# Designing a minibinder for a Propionibacteriales nucleotidyltransferase family protein

Target sequence: MVRRSDLELVRYVVGRLEDAGVRAWVFGGWAAELLGLSAPRAHGDVDLLYPADDFGAVDGFLARGDVQEIEAKRFPHKRAFEVDGVMVELFLVQADEAGLFTDFWGVARHDWPADVFEVEAGGLRVASARAVTGYRAGWDELQAKLQGRRSG

Starting binder: MKYTLEELIKKAKEVLSNPKSSSEDFLDVIFAGLELFIEEYGNDSRVFFMILELEYYKKEYDEKGPGAFSKKSLKQAVKMVLKKLEELE

Predicted structure:
Amino acid sequence: MVRRSDLELVRYVVGRLEDAGVRAWVFGGWAAELLGLSAPRAHGDVDLLYPADDFGAVDGFLARGDVQEIEAKRFPHKRAFEVDGVMVELFLVQADEAGLFTDFWGVARHDWPADVFEVEAGGLRVASARAVTGYRAGWDELQAKLQGRRSG
Amino acid sequence: MKYTLEELIKKAKEVLSNPKSSSEDFLDVIFAGLELFIEEYGNDSRVFFMILELEYYKKEYDEKGPGAFSKKSLKQAVKMVLKKLEELE
Repeated sequence: MVRRSDLELVRYVVGRLEDAGVRAWVFGGWAAELLGLSAPRAHGDVDLLYPADDFGAVDGFLARGDVQEIEAKRFPHKRAFEVDGVMVELFLVQADEAGLFTDFWGVARHDWPADVFEVEAGGLRVASARAVTGYRAGWDELQAKLQGRRSG
Repeated sequence: MKYTLEELIKKAKEVLSNPKSSSEDFLDVIFAGLELFIEEYGNDSRVFFMILELEYYKKEYDEKGPGAFSKKSLKQAVKMVLKKLEELE
């Protein structure tokens, strides 16, 4: 069964994280809609970017047991939990001398634009339009690298 | 172990519905799913992220052994594999 998650759920999730000291930026399908990059549509998941050195604060929040963590989605770059049957995913965004990045599964570095965390829309922190469009373009490259490694 | 898509869907459902399923029963489905996705759907964009996730799962298992994951985590992983298998149907 697919239900359209609404903006109130997104605000609720971001608010729960904020109360726990976890600042997050809306990303993915909701970000595209909020920025006017796509038409309104049903969204199954809530995708968030989380700028930090590691998931320490998020892991503290999850350990409280206030939400149901999806432990199968524990990765170096990702944490996930469920609220009202909706999956929420946080992608870790780290910084080094070259800039802001996420290291997906330890095998594929994706670099974020410098403006990734500079935008608000609808009263929410939202990943920038460049971040949303750049991420989509980067996945074609990653998929090609993965296919090349399997092909030998 | 090699399964067809239909066989693995059936197996995943059997393992999820059986209260006596072990961590090994869940792992068997998870790794059979990885094998199927790579061998039969390796060029299909619908399984791209799933392959990466399951490859990380396999790496963690190979490094840390059978205790790498809780039974709850493995059951969740089987549910995710089943959902993907049904999308490919």

All structures and binding changes here come from a computational model's assessment of predicted interfaces, not from measurement.

## Variant 1: Q76L

What happens when Q76L puts leucine in the binder's fourth helix?

Prediction: The modelled interface deteriorates sharply. In the starting design, Gln76 hydrogen-bonds to the backbone of target loop residues Glu71 and Ala72. A leucine side chain cannot do this, which may explain why no reliable bound arrangement emerges. The starting design remains the incumbent, the best so far.

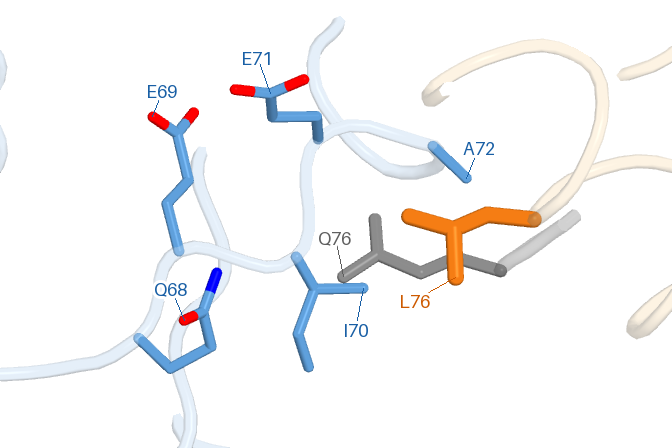
Q76L beside target Ile70, Glu71 and Ala72, with the old side chain gray, the new one orange and the target's residues blue. Each close-up shows one of several predicted models, with close polar atoms joined by dashes; only those that persist from model to model count as bonds in the text.

## Variant 2: S73Q

How does S73Q, a longer polar side chain in the same helix, compare?

Prediction: It is expected to help. Binder Ser73 only grazes target Glu71 and Ala72, whereas glutamine reaches far enough to hydrogen-bond to the Glu71 backbone. Binder Lys72 also gains a salt bridge to Glu71. These gains apparently outweigh lost packing of binder Ile51 against target Arg150 and binder Tyr57 against target Ala72. S73Q is carried forward.

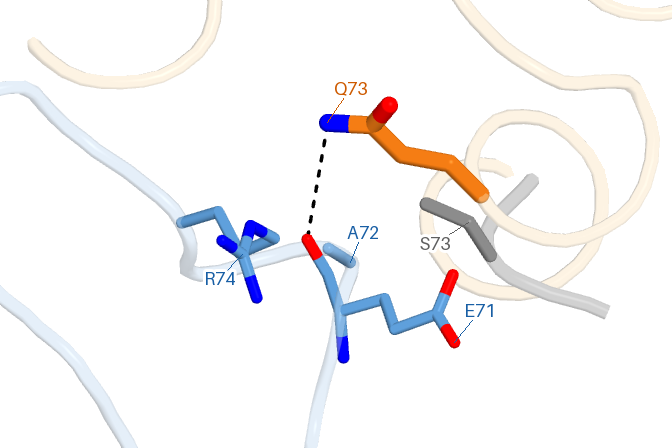
S73Q with target Glu71, Ala72 and Arg74.

## Variant 3: E53T

What does E53T do in the binder's third helix?

Prediction: Binding is predicted to weaken. Glu53 forms salt bridges with target Lys73 and Lys78 and rests against target Phe75 and Trp105. Short, uncharged threonine keeps only the Phe75 contact, suggesting that the site rewards both reach and negative charge. The incumbent stays.

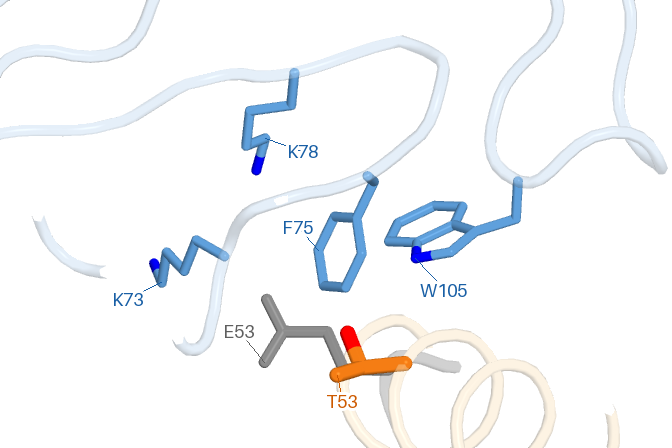
E53T with target Lys73, Phe75, Lys78 and Trp105.

## Variant 4: L52I, Y56K and K72E

How does the binder fare with L52I, Y56K and K72E together?

Prediction: The combination is expected to hurt badly, and no dependable complex is modelled. In the incumbent, Leu52 lies against target Trp105, Tyr56 covers target Phe75, Pro76 and Trp105, and Lys72 pairs with target Glu71. The mutations reshape the first side chain, strip the ring from the second and reverse the charge of the third. Any could contribute, and none is kept.

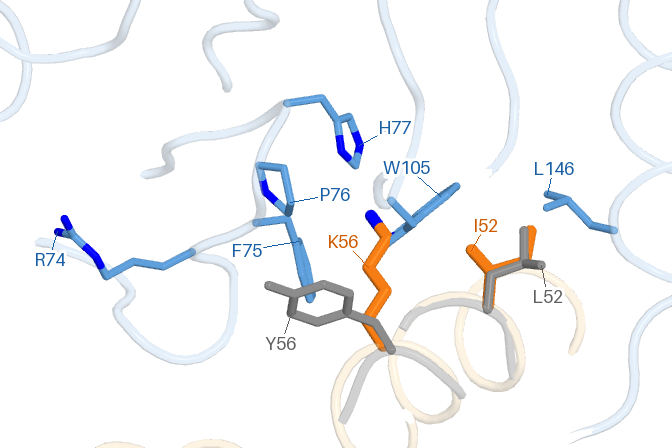
Y56K and L52I, with the variant laid onto the earlier design's pose, near target Phe75, Pro76, Trp105 and Leu146.

## Variant 5: M80R

What follows from M80R, further along the binder's fourth helix?

Prediction: Predicted binding is greatly reduced. Met80 nestles against target Ala72 and Lys73. Arginine would bring a positive charge to this hydrophobic contact, next to a lysine, though the variant's placement is too uncertain to confirm that explanation. Met80 stays.

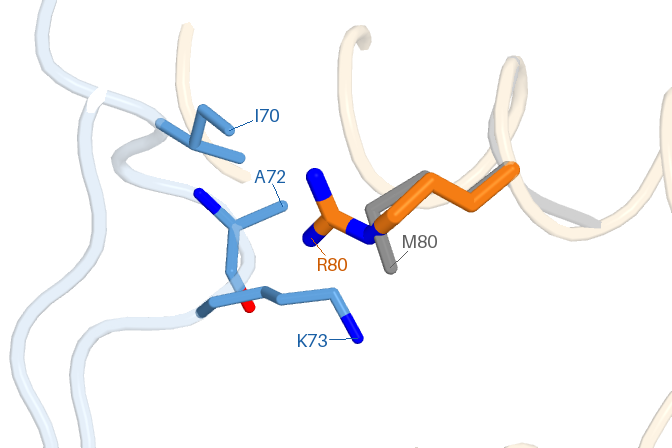
M80R, with the variant laid onto the earlier design's pose, near target Ile70, Ala72 and Lys73.

## Variant 6: F49E

What is the effect of F49E, which trades a ring for an acid in the binder's third helix?

Prediction: This mutation is predicted to strengthen binding greatly. Phe49 leans on target Trp139. Glutamate keeps that contact, adds packing against target Trp105 and forms a salt bridge with Lys78 on a target strand. Binder Phe48 also picks up target Leu142. The new charge pair probably more than repays the cost of sitting near the target's acidic Glu89. This variant becomes the incumbent.

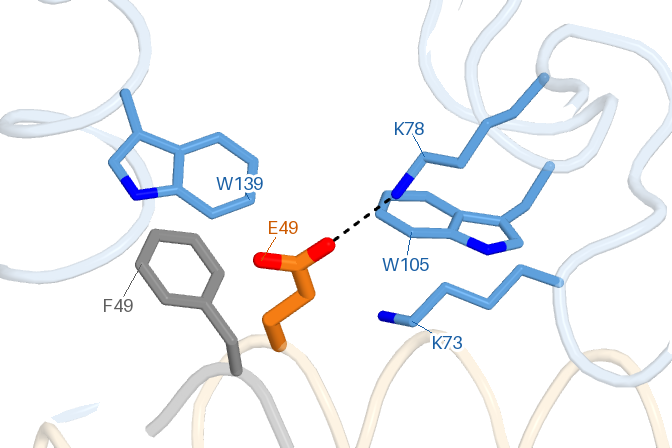
F49E with target Lys73, Lys78, Trp105 and Trp139.

## Variant 7: Q76E

How does the binder respond to Q76E, an amide replaced by an acid?

Prediction: Predicted binding is essentially unchanged. Glu76 is still modelled with hydrogen bonds to the backbone of target Glu71 and Ala72, and it packs against target Ile70 and Glu71. Set beside the leucine result, this suggests that a polar side chain of this length matters more than its charge. The incumbent keeps Gln76.

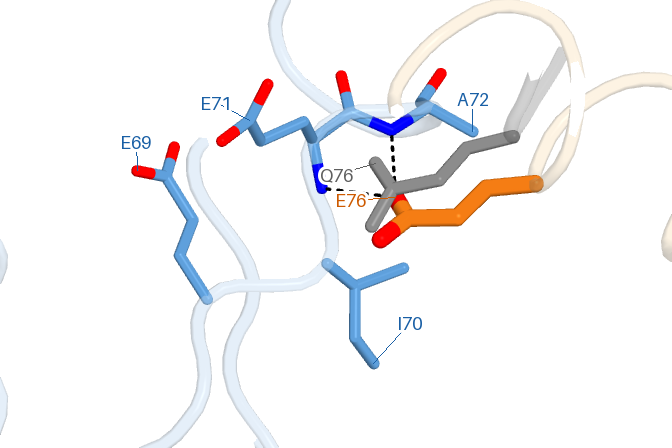
Q76E with target Ile70, Glu71 and Ala72.

## Variant 8: Y56E

What does Y56E, another exchange of ring for acid, do in the third helix?

Prediction: It underperforms in silico by a wide margin. Glutamate still touches target Phe75 and Trp105 but loses tyrosine's contact with target Pro76. Binder Glu53 also ends up near the like charge of target Glu89. Unlike position 49, this position gains no salt bridge, and its nonpolar surroundings seem to suit a broad ring. Tyr56 stays.

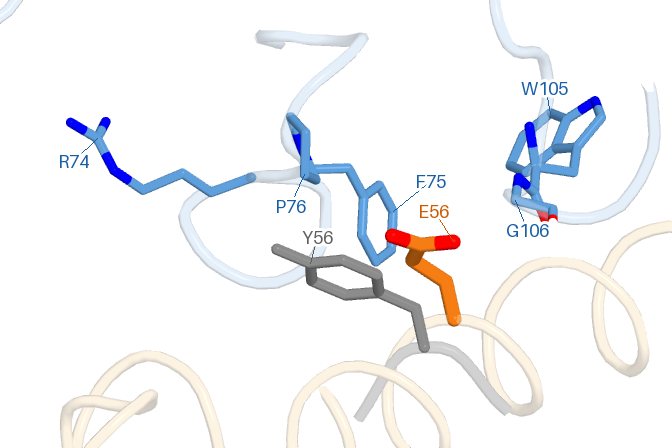
Y56E with target Phe75, Pro76 and Trp105.

## Variant 9: S45T

How does S45T, an added methyl group in the binder's third helix, compare?

Prediction: The modelled interface holds about level. Ser45 only brushes Gln143 and Gln147 on a target helix, and threonine just skims Gln143. This position seems too peripheral for so small a change to matter. The incumbent stands.

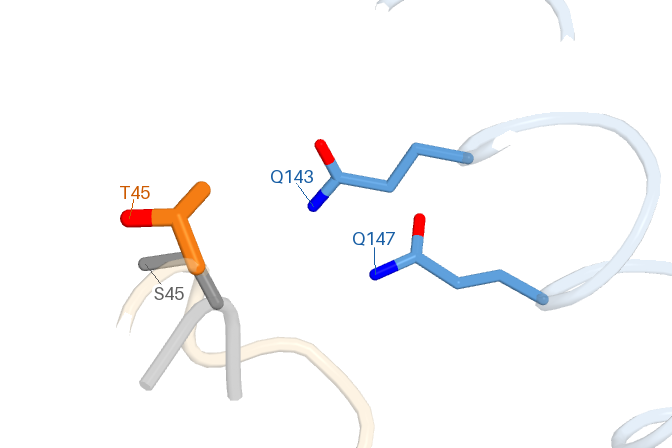
S45T with target Gln143 and Gln147.

## Variant 10: F48M, E53L and K72M

What comes of combining F48M, E53L and K72M?

Prediction: The modelled interface deteriorates markedly. Met48 retains target Trp139, Gln143 and Leu146 but loses Leu142, which binder Leu52 now touches. Leu53 gives up the salt bridges to target Lys73 and Lys78 and the contact with Trp105, keeping only Phe75. Met72 loses the salt bridge to target Glu71 and hardly reaches it. The losses at position 53 echo E53T, but the three effects cannot be separated. All are discarded.

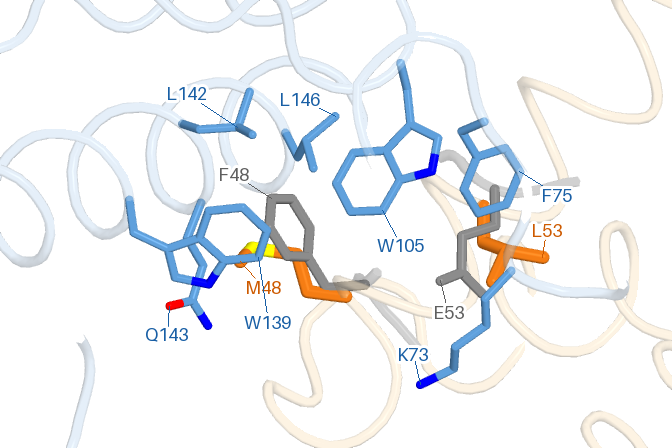
F48M and E53L with target Lys73, Phe75, Trp105, Trp139, Leu142 and Leu146.

## Variant 11: K72H

What does K72H do by itself in the binder's fourth helix?

Prediction: It is expected to make little difference. Histidine lies against target Glu71 as lysine does, but forms no salt bridge. That charge pair therefore looks dispensable, at least while the packing remains. The incumbent keeps Lys72.

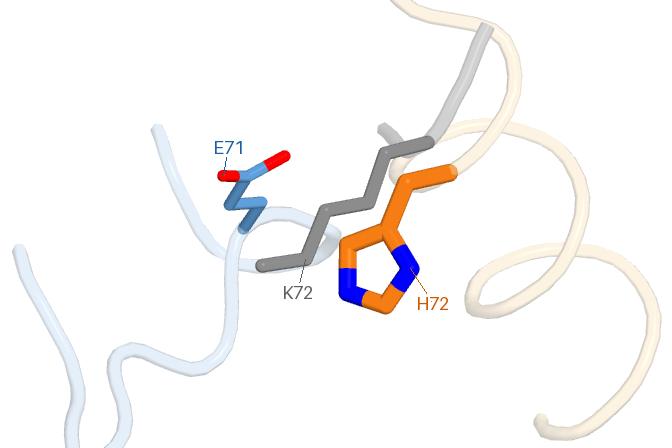
K72H with target Glu71.

## Variant 12: Y57W, K59V and K72Q

How do Y57W, K59V and K72Q perform as a set?

Prediction: Together they are predicted to weaken binding severely. Trp57 preserves tyrosine's hydrogen bond to the target Ala72 backbone and its contact with Phe75, and adds packing on Ala72. Val59 grazes target Arg149, where lysine has no lasting partner, while Gln72 lets go of target Glu71.

Elsewhere, binder Glu55 gains contact with target Arg150, but binder Phe48 loses target Leu142 and Leu146. A shift away from that hydrophobic patch may be the cost, though no single mutation can be blamed. The incumbent stays.

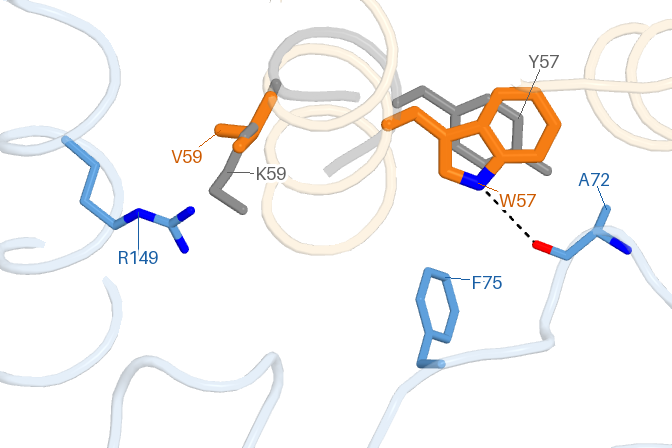
Y57W and K59V, with the old binder laid onto the new pose, near target Ala72, Phe75 and Arg149.

## Variant 13: K72R

What about K72R, which swaps one basic side chain for another?

Prediction: The variant ties with the incumbent in silico, near enough. Arginine reproduces both lysine's packing and its salt bridge with target Glu71, so it seems to offer nothing new. Lys72 is retained.

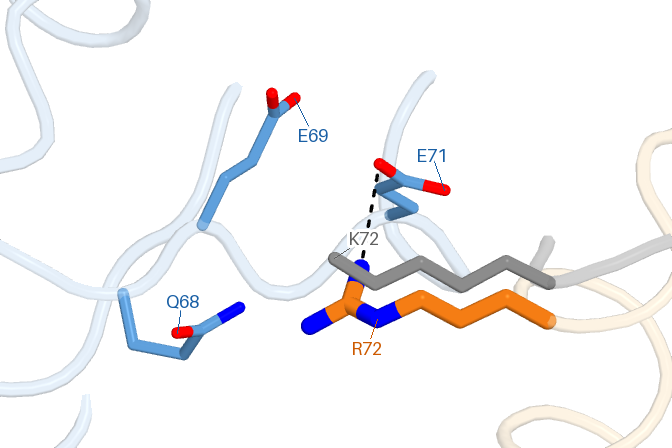
K72R with target Gln68, Glu69 and Glu71.

## Variant 14: S45A, F48I and L52K

What happens with S45A, F48I and L52K, all in the binder's third helix?

Prediction: Predicted binding is reduced. Ala45 loses serine's faint contacts. Ile48 keeps target Gln143 but gives up Trp139, Leu142 and Leu146, and binder Glu49 also loses Trp139. Lys52 holds target Trp105 and adds Leu146, but brings its charge near target Arg149. A new hydrogen bond from the binder's Gly42 backbone to target Arg150 does not make up the difference. Thinner packing and repulsion are both plausible causes, and the set is dropped.

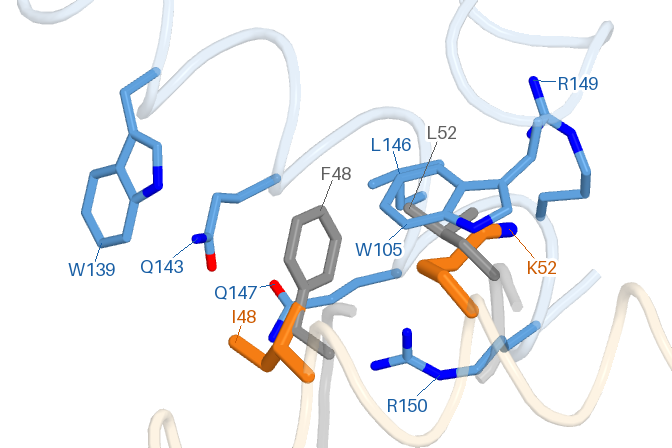
F48I and L52K with target Trp105, Trp139, Gln143, Leu146 and Arg149.

## Variant 15: P19G, L52M and K59R

What is the combined effect of P19G in a binder loop and L52M and K59R in the third helix?

Prediction: The modelled interface improves. Neither proline nor glycine at position 19 has a steady target partner, and Met52 rests on target Trp105 as leucine does. Arg59, unlike lysine, engages the target, hydrogen-bonding to the Trp105 backbone and packing against Val107. That is the most visible gain, but no variant isolates it. All three mutations are carried forward.

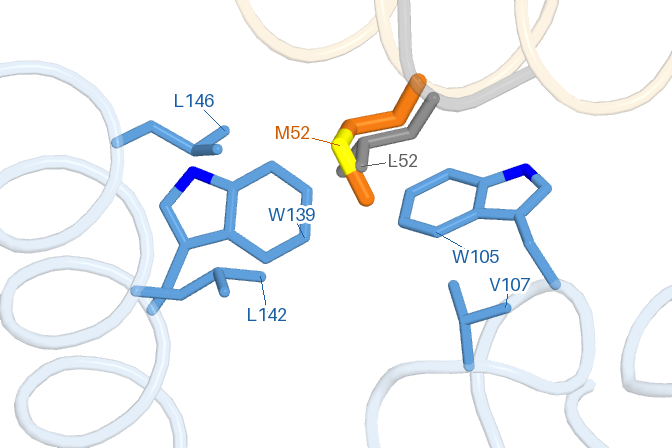
L52M with target Trp105, Val107, Trp139, Leu142 and Leu146.

## The final design

The best design overall carries P19G, F49E, L52M, K59R and S73Q. It far outperforms the starting binder in silico, and its interface is modelled with confidence.

Final binder: MKYTLEELIKKAKEVLSNGKSSSEDFLDVIFAGLELFIEEYGNDSRVFEMIMELEYYKREYDEKGPGAFSKKQLKQAVKMVLKKLEELE

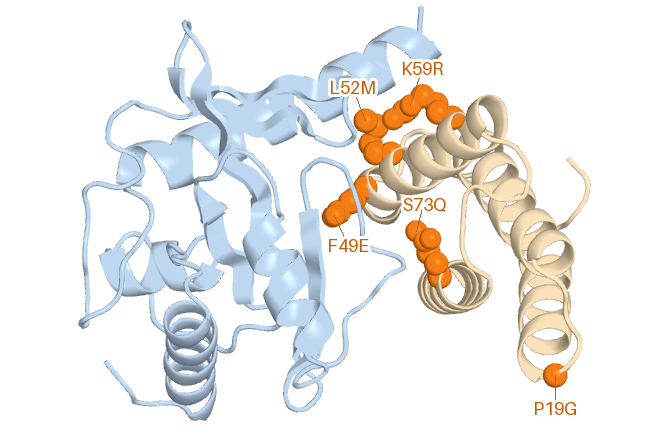
The whole final complex, with the target pale blue, the binder pale orange and the side chains that differ from the start as orange spheres.

## What this target wants from a binder

The predictions favor a third helix that mixes acids with large nonpolar side chains. Binder Glu49 and Glu53 meet target Lys78 and Lys73, and an acid at 49 gives the largest single gain. Binder Tyr56 covers target Phe75 and Pro76, and Phe48 spans target Trp139, Leu142, Gln143 and Leu146. Leucine or methionine at 52 suits target Trp105. Binder Tyr57 and Arg59 reach the target backbone, although the evidence for positions 48, 52, 57 and 59 comes only from combined mutations.

On the fourth helix, the predictions favor polar side chains that reach the backbone of target Glu71 and Ala72: glutamine at 73, and glutamine or glutamate at 76. Met80 supplies nonpolar packing beside them. There is more freedom at 72, where lysine, arginine and histidine fare alike, and at 45, which accepts serine or threonine.

The changes the predictions argue against are leucine at 76, arginine at 80, glutamate at 56 and removal of the acid at 53. Charge appears to pay where it finds an opposite partner on the target, and to cost where it only displaces nonpolar packing.